User: The target is a DUF3572 domain-containing protein from Devosiaceae.

Target sequence: MRDRVDTQELLAVGDACLSWLAADVNELERFMALAGYSPQRLRESVGTRALAEGLVDYFGRHEALLLAMCANAGLDVNRVMRLWHGLNPQS

Starting antibody Fv, with VH and VL each numbered sequentially: VH: QITLKESGPTLVKPTQTLTLTCSFSGFSFSTKQLLVGWIRQPPGKALEWLALIIRDLPFSHTTSLKTRLTISKDTSKNQVVLTMTNMDPVDTATYYCARVRWRRSSSSMSLDIWGQGTTVTVSS VL: ELVLTQPPSVSAAPGQKVTISCSGSSSNIVNGIPSWYQQLPGTAPKLLIYDSNKRPSGIPDRFSGSKSGTSATLGITGLQTGDEADYYCGTRIFRSFSVVFGGGTELTVL

Computed backbone of the complex, before any changes:
């Protein structure tokens, strides 16, 4: 992971990801299962950079989901993909 | 019509544990999402947020009450349960449950359906 | 530090207009999109405005909301004696599952 990822932008995009998932509990539960979050661990992680990284990574790996979230939140998908590449420099 | 109703004791003694129940009507577990919040209001004072549960996943409260509160869901009875330990006279309030709406586009929360409230007095 | 500030009271005559302000003390709440609640005497609160400026079904259009920068405003026109109530703003705390409410504003119709 690169040290140059803008923390404030990461946290803001992470919150948009969280808001997308929280509006549909089934999608939130799927994220928790795939990312290894129990309810307690998720509760403890809310607001942290680690959760924001996990959320951005999850959405970056699912193009249709990423596009839908960005459209809904008014986010530039290219900027979110730059964050994702900053977290995942191999691809 | 979806309605919510709080129930529980109206009088508790200091140090006792309060258990309140929020019952739903017009709800179905086939509904994609159920978000329920608890709010209280001391006599003559402002609203205070207590806790949230999303379906059966409890989520944090940011108040100083965090260690005293537990929120859970009884899916067999279509109810949400709030438990608050170590009651004190300052906890005297009307307690509300409310349906919470989360808006994706604005990342906002609003409380669009409220129960009528139940008044709990904490007195020796 | 997470405080939404409202005037403690406002008043106006029937038929007139009143506004109620709501402002936050921190970036974690000033960027939030507010909702407004009406609490008539002896009753539970009722959602009046959500998403800053949208009305639920059944709320008349003389109730309006807006947000500019760090401040949100509830507007009430054509004031009626039945509008005497306490009014609360509320917003989600950024990156959390919690809501903060303002201290409330008592509206008196003189």
């Amino acid at each position: 992971m690169r040290d140059r990822v803008d923390t404030q932008e990461l946290l803001a995009v992470g919150d948009a990801c969280l808001s997308w998932l929280a509006a549909d509990v089934n999608e939130l539960e799927r994220f928790m299962a795939l990312a290894g979050y129990s309810p307690q661990r998720l509760r403890e992680s809310v607001g942290t950079r680690a959760l924001a990284e996990g959320l951005v990574d999850y959405f970056g790996r699912h193009e249709a989901l990423l596009l839908a979230m960005c459209a809904n939140a008014g986010l530039d998908v290219n900027r979110v993909m730059r964050l994702w590449h900053g977290l995942n420099p191999q691809s | 019509q979806i309605t919510l109703k709080e129930s529980g004791p109206t009088l508790v003694k200091p140090t006792q544990t309060l258990t309140l129940t929020c019952s739903f009507s017009g709800f179905s577990f086939s509904t994609k999402q159920l978000l329920v919040g608890w709010i209280r209001q001391p006599p003559g004072k402002a609203l205070e947020w207590l806790a949230l549960i999303i379906r059966d996943l409890p989520f944090s409260h940011t108040t100083s009450l965090k260690t005293r509160l537990t929120i859970s869901k009884d899916t067999s009875k279509n109810q949400v349960v709030l438990t608050m330990t170590n009651m004190d006279p300052v906890d005297t309030a009307t307690y509300y449950c409310a349906r919470v709406r989360w808006r994706r586009s604005s990342s906002s929360m609003s409380l669009d359906i409220w129960g009528q409230g139940t008044t709990v007095t904490v007195s020796s | 530090e997470l405080v939404l500030t409202q005037p403690p009271s406002v008043s106006a005559a029937p038929g007139q207009k009143v506004t109620i302000s709501c402002s936050g003390s921190s970036s974690n709440i000033v960027n939030g999109i507010p909702s407004w609640y009406q609490q008539l005497p002896g009753t539970a609160p009722k959602l009046l405005i959500y998403d800053s400026n949208k009305r639920p079904s059944g709320i008349p259009d003389r109730f309006s909301g807006s947000k500019s920068g760090t401040s949100a405003t509830l507007g009430i026109t054509g004031l009626q004696t039945g509008d005497e109530a306490d009014y609360y703003c509320g917003t989600r705390i950024f990156r959390s599952f919690s809501v903060v409410f303002g201290g409330g504003t008592e509206l008196t119709v003189l």

None of these binders has been made or tested, so all structures and binding effects are predictions.

Would VH Q33D help or hurt the interaction with the target?

Advisor: It is predicted to hurt. In CDR-H1, Q33 hydrogen-bonds to the backbone of target A22 and D24 and rests against A23, D24 and V25. The variant has no reliable pose, but aspartate cannot donate those hydrogen bonds and may be repelled by target D24.

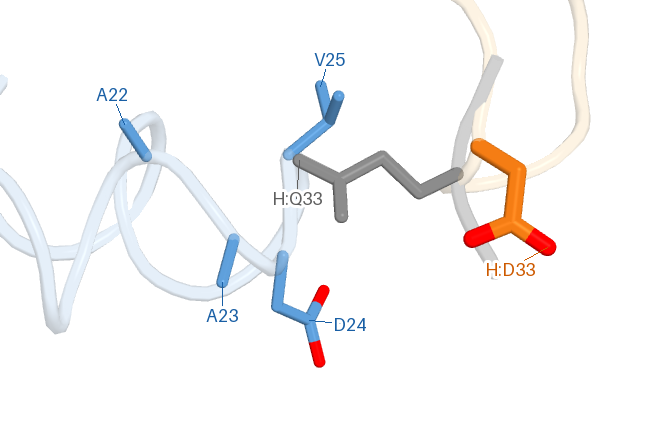
VH Q33D, with the old side chain in gray, the new one in orange, and target A22, A23, D24 and V25 in blue. The close-ups each come from a single predicted structure, whose polar contacts are dashed; only those that persist from model to model count as bonds in the text.

User: Should VL R92Y be considered a downgrade from the parent sequence?

Advisor: Yes, a large predicted downgrade. R92 in CDR-L3 forms a salt bridge with D15 on a target helix. No dependable complex emerges with tyrosine, plausibly because a neutral ring cannot replace that charge pairing.

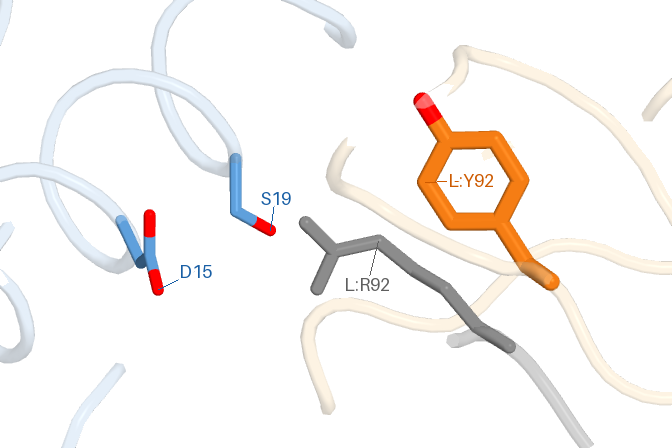
VL R92Y beside target D15 and S19.

User: Does the VH L35Q variant still hold onto the target as well as before?

Advisor: Yes, and it is predicted to hold better. L35 in CDR-H1 has no consistent target contact, whereas glutamine hydrogen-bonds to the backbone of target A22 and lies against V25. Its amide probably supplies a polar anchor that leucine cannot.

Elsewhere, target S19 gains a hydrogen bond from VL R92 and loses those from VH W102 and S107. Target E29 packs with VH R55 and is no longer near the like charge of VH D56. L35Q joins the parent sequence.

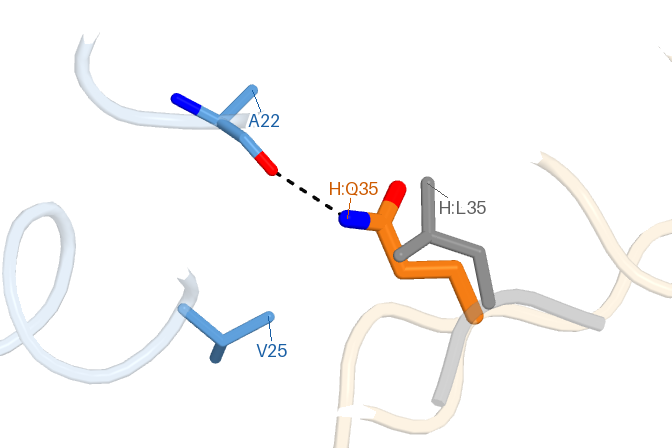
VH L35Q beside target A22 and V25.

User: Would VH K32F be considered an affinity-maturing replacement?

Advisor: No, it erodes predicted affinity. Neither residue at this CDR-H1 position keeps a steady hold on the target, so direct contacts do not explain the result. VH D56 comes close to target E29 again, and their repulsion may contribute.

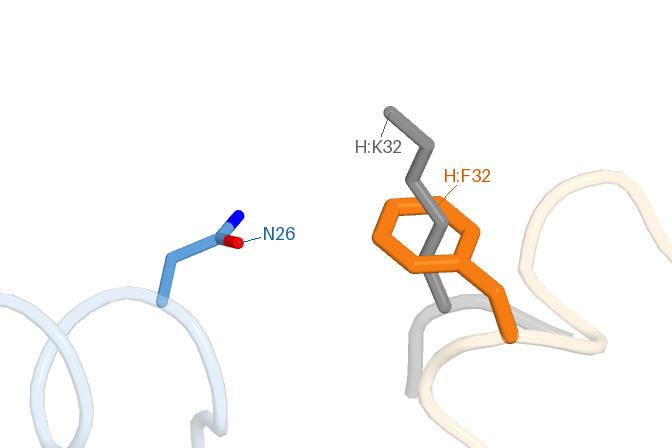
VH K32F beside target N26.

User: I need a binder at least as good as the parent sequence. Does VH W102K clear that bar?

Advisor: No, it is predicted to fall far short. W102 in CDR-H3 covers target S19, A22 and A23, and the lysine variant cannot be placed with confidence. These small helical residues likely suit a broad ring better than a flexible, charged chain.

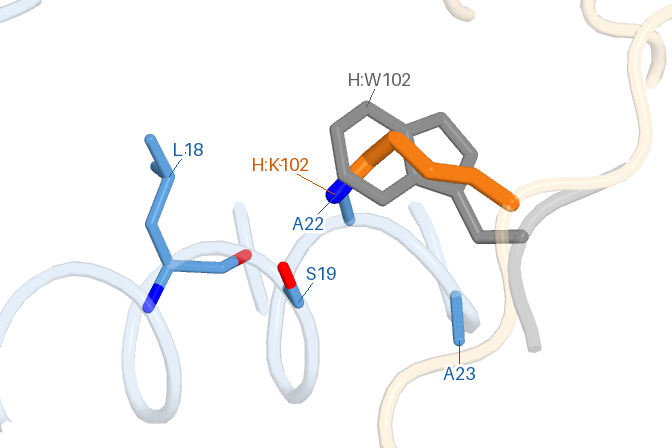
VH W102K laid onto the parent's pose, with target L18, S19, A22 and A23.

User: Would VL F97R help or hurt the interaction?

Advisor: It is expected to hurt badly. F97 in CDR-L3 sits against target L18 and V46. Arginine leaves the binding mode uncertain, perhaps because burying a charge on this hydrophobic patch is costly.

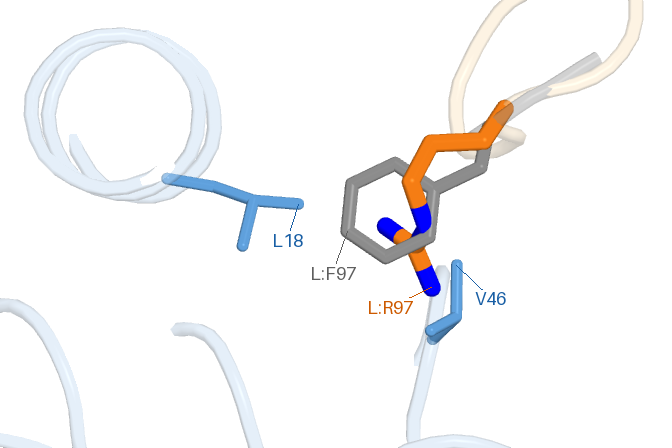
VL F97R laid onto the parent's pose, with target L18 and V46.

User: Is VH R104M a downgrade from the parent sequence?

Advisor: Yes, a severe one in the predictions. R104 in CDR-H3 hydrogen-bonds to the backbone of target W20 and leans on W20 and A23. The variant has no trustworthy pose. Methionine is also long but cannot donate that bond, which suggests that arginine's polar tip matters.

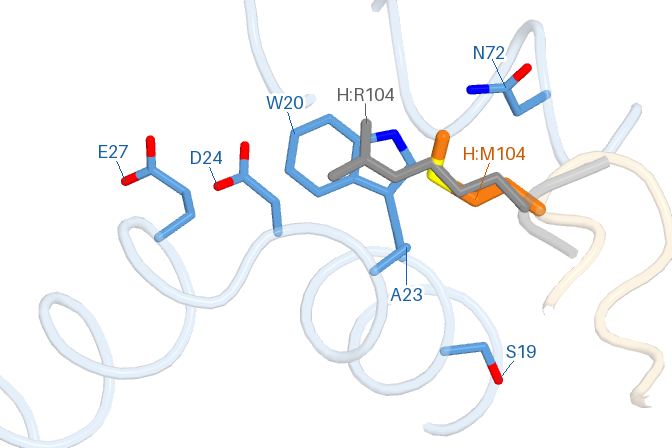
VH R104M beside target S19, W20, A23, D24, E27 and N72.

User: Does the VL R92V variant hold onto the target as well as before?

Advisor: No, its predicted hold is far weaker. In this parent, VL R92 both pairs with target D15 and hydrogen-bonds to S19. A short, nonpolar valine can do neither, which may be why no convincing complex appears.

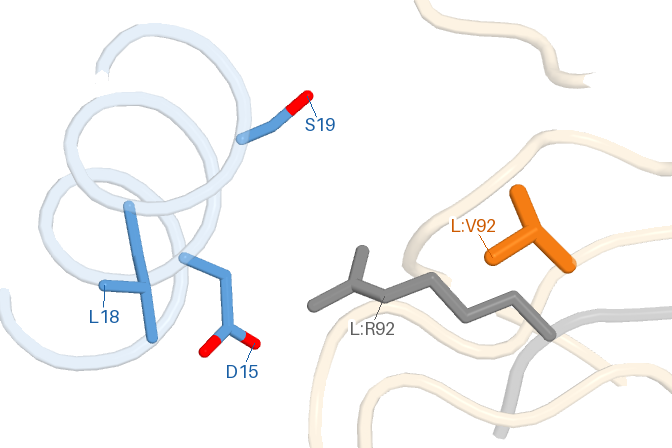
VL R92V beside target D15, L18 and S19.

User: Would VL S96N count as affinity-maturing?

Advisor: No, computed affinity drops sharply. S96 in CDR-L3 only grazes target D15 and V46, and the variant has no reliable pose. Such light contacts do not explain the loss, though the loop may have little room for a larger residue.

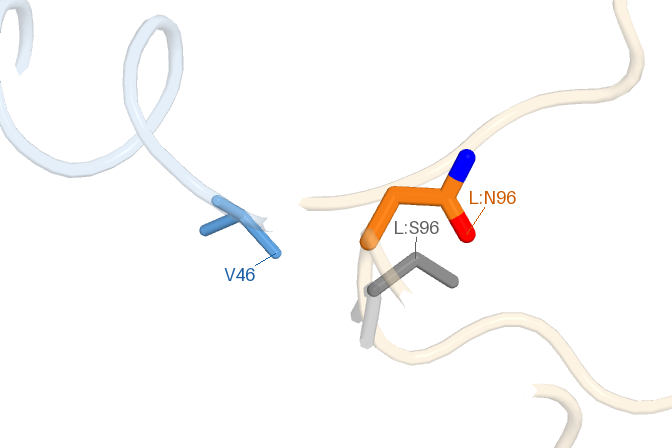
VL S96N beside target V46.

User: Does VL R95T meet the bar of matching the parent sequence?

Advisor: No, it is predicted to fall short. At this CDR-L3 position, threonine keeps arginine's packing against target L11 and D15 and its main-chain hydrogen bonds to D15 and G47. It loses the packing against G47 in a target loop, so arginine's reach seems useful. A new contact between VH F59 and target V46 does not make up the difference.

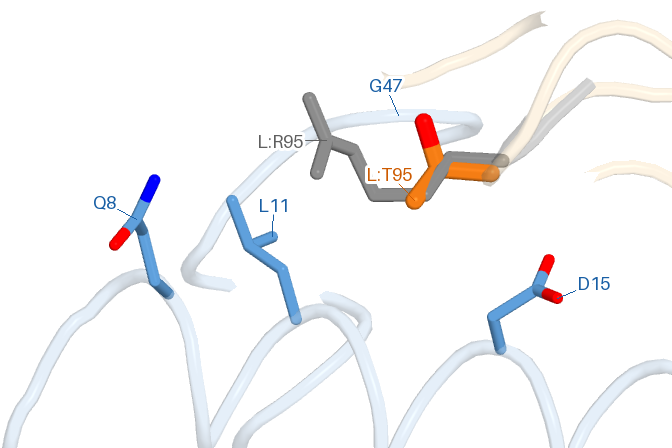
VL R95T beside target Q8, L11, D15 and G47.

User: Would VL F97P help or hurt?

Advisor: It would hurt greatly, by prediction. Proline removes the ring that meets target L18 and V46, and the variant's placement is uncertain. With arginine also faring poorly here, losing aromatic packing is a likely shared cause, and proline may distort CDR-L3 as well.

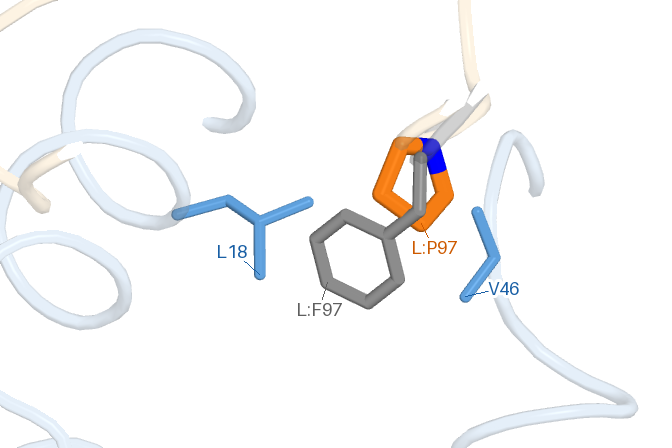
VL F97P laid onto the parent's pose, with target L18 and V46.

User: Should we regard VH P58G as a downgrade?

Advisor: No, it is a large predicted upgrade. Both proline and glycine at this CDR-H2 position merely brush target R43. The new contacts lie elsewhere: VH F59 meets target V46, and VL F94 meets target L11. Glycine may free the loop to seat the neighboring ring better. P58G is carried forward with L35Q.

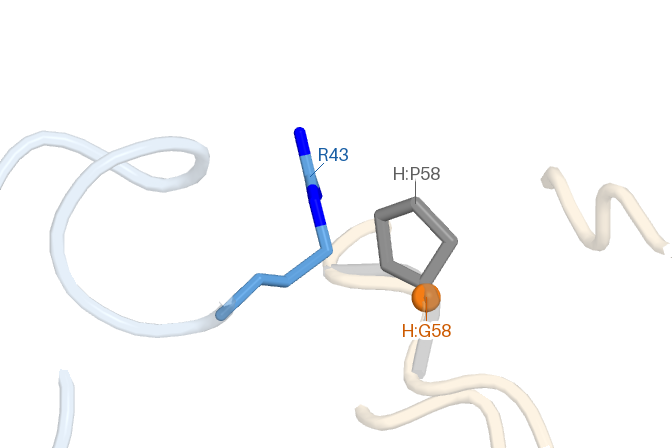
VH P58G beside target R43.

User: Does the VL R92H variant grip the target as well as the parent sequence does?

Advisor: No, its modelled grip is much weaker. VL R92 still engages target D15 and S19, while histidine gives no dependable pose. Being shorter and mostly uncharged at neutral pH, it probably cannot sustain the salt bridge.

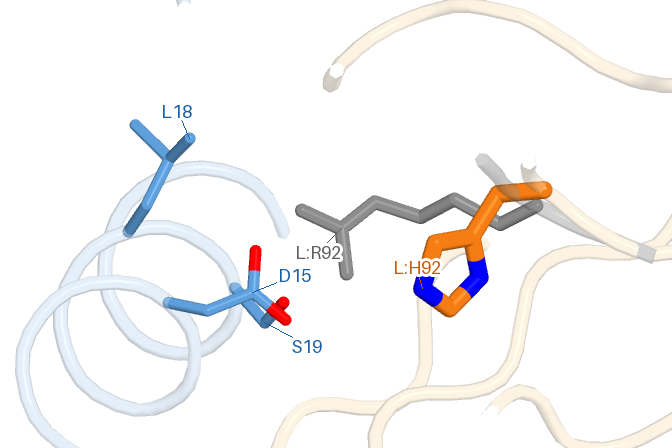
VL R92H laid onto the parent's pose, with target D15, L18 and S19.

User: Would VH R104N mature affinity?

Advisor: No, it greatly erodes predicted affinity. Here the arginine packs against target W20 and A23, bonds to the W20 backbone and forms a salt bridge with E27. Asparagine retains only the A23 contact and adds a hydrogen bond to target N72, while VH I54 loses touch with target L28. Polarity alone seems insufficient without arginine's length and charge.

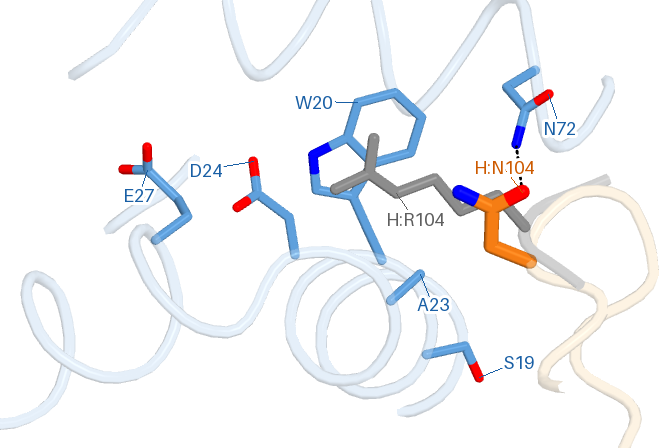
VH R104N beside target S19, W20, A23, D24, E27 and N72.

User: I need to at least match the parent sequence. Does VH I54W manage that?

Advisor: No, the prediction puts it below the parent. Tryptophan keeps this CDR-H2 position's contacts with target V25 and L28 and adds a hydrogen bond to the A22 backbone. VH Q33 also gains contact with target V25, and the VH G58 backbone bonds to target R43. These gains do not explain the decline, though the bulky ring might introduce strain.

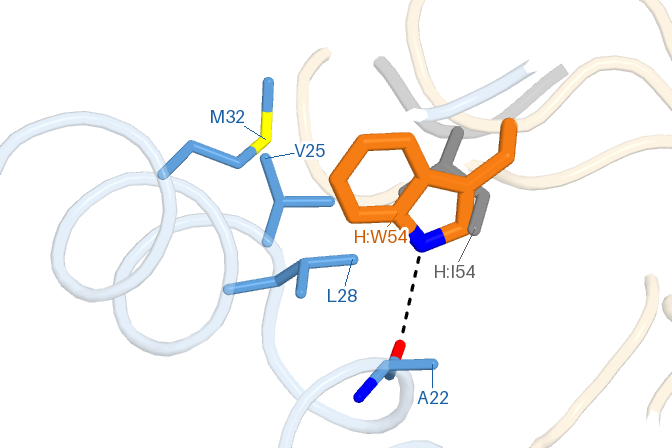
VH I54W beside target A22, V25, L28 and M32.

User: Would VH F59R help or hurt the interaction?

Advisor: It is predicted to hurt a great deal. F59 in CDR-H2 lies against target R43 and V46, and the variant cannot be placed reliably. Arginine would trade a hydrophobic ring for a positive charge beside target R43, a likely mismatch.

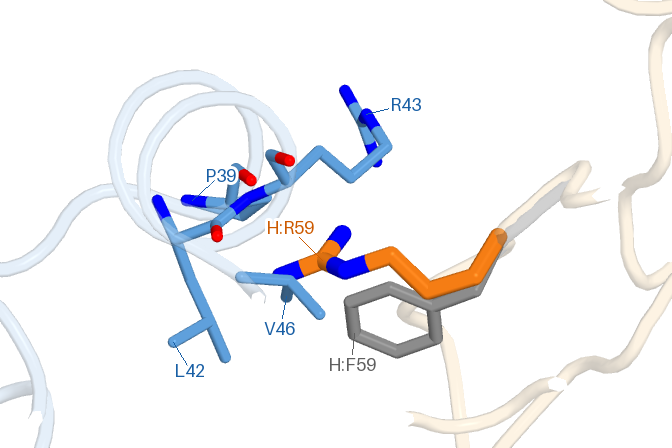
VH F59R laid onto the parent's pose, with target P39, L42, R43 and V46.

User: On the current parent sequence, is VL R92Y a downgrade?

Advisor: Yes, again a large predicted downgrade, with no credible pose. VH L35Q and P58G apparently do not compensate for losing arginine's salt bridge to target D15 and its hydrogen bond to S19.

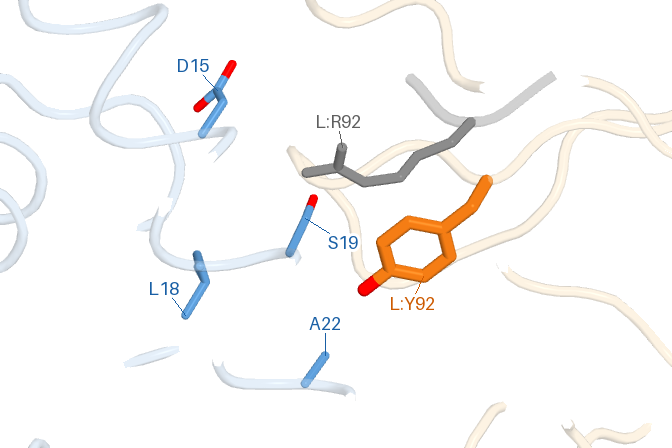
VL R92Y beside target D15, L18, S19 and A22.

User: Does the VH R55G variant still hold on as well as before?

Advisor: Yes, and its predicted hold is better. R55 in CDR-H2 packs against target V25 and E29 and forms a salt bridge with E29, whereas glycine only skims V25. VH I54 also loses its contacts with target V25 and L28.

However, VH K32 now pairs with target E29, hydrogen-bonds to N26 and rests on V25. Removing the arginine plausibly lets this lysine take over the acidic partner. R55G is kept.

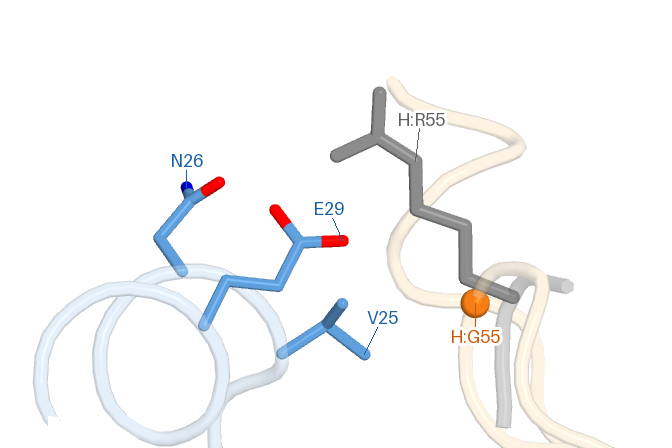
VH R55G beside target V25, N26 and E29.

User: Which variant ranks best overall?

Advisor: The one combining VH L35Q, R55G and P58G, with VL unchanged. It is predicted to bind far better than the start, and its interface is modelled with confidence.

Its sequence: VH: QITLKESGPTLVKPTQTLTLTCSFSGFSFSTKQLQVGWIRQPPGKALEWLALIIGDLGFSHTTSLKTRLTISKDTSKNQVVLTMTNMDPVDTATYYCARVRWRRSSSSMSLDIWGQGTTVTVSS VL: ELVLTQPPSVSAAPGQKVTISCSGSSSNIVNGIPSWYQQLPGTAPKLLIYDSNKRPSGIPDRFSGSKSGTSATLGITGLQTGDEADYYCGTRIFRSFSVVFGGGTELTVL

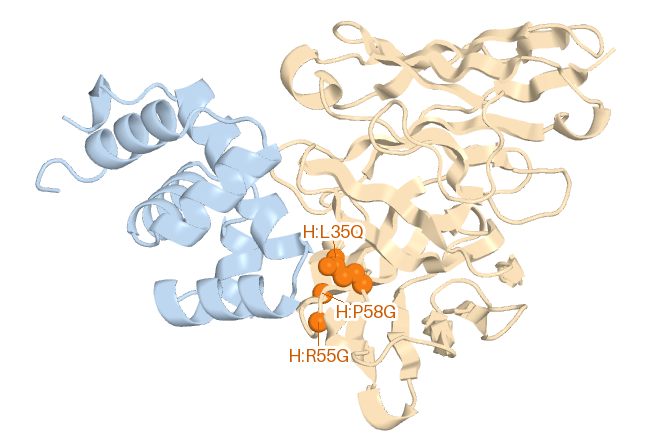
The whole final complex, with the target in pale blue, the binder in pale orange, and side chains that differ from the start as orange spheres.

User: What does this target want from a binder?

Advisor: The predictions favor arginines at three positions: VL 92 to pair with target D15, VL 95 to reach target G47, and VH 104 to bond to the backbone of target W20. They also favor aromatic rings over mostly nonpolar surfaces, with VH W102 on target S19, A22 and A23, VH F59 on target L42, R43 and V46, and VL F97 on target L18 and V46. VL F94 covers target L11, A12 and D15, and VH L57 meets target M32 and P39, though no variant probes either position.

Along target A22 to E29, the preference is for hydrogen-bonding glutamines at VH 33 and 35, with VH K32 supplying a positive charge. Glycines at VH 55 and 58 are favored, probably because they let other residues engage.

The replacements to avoid, by these predictions, are those that remove the three arginines, put charges in place of the aromatic rings or an acid at VH 33, introduce proline at VL 97, or add bulk at VH 32, VH 54 or VL 96.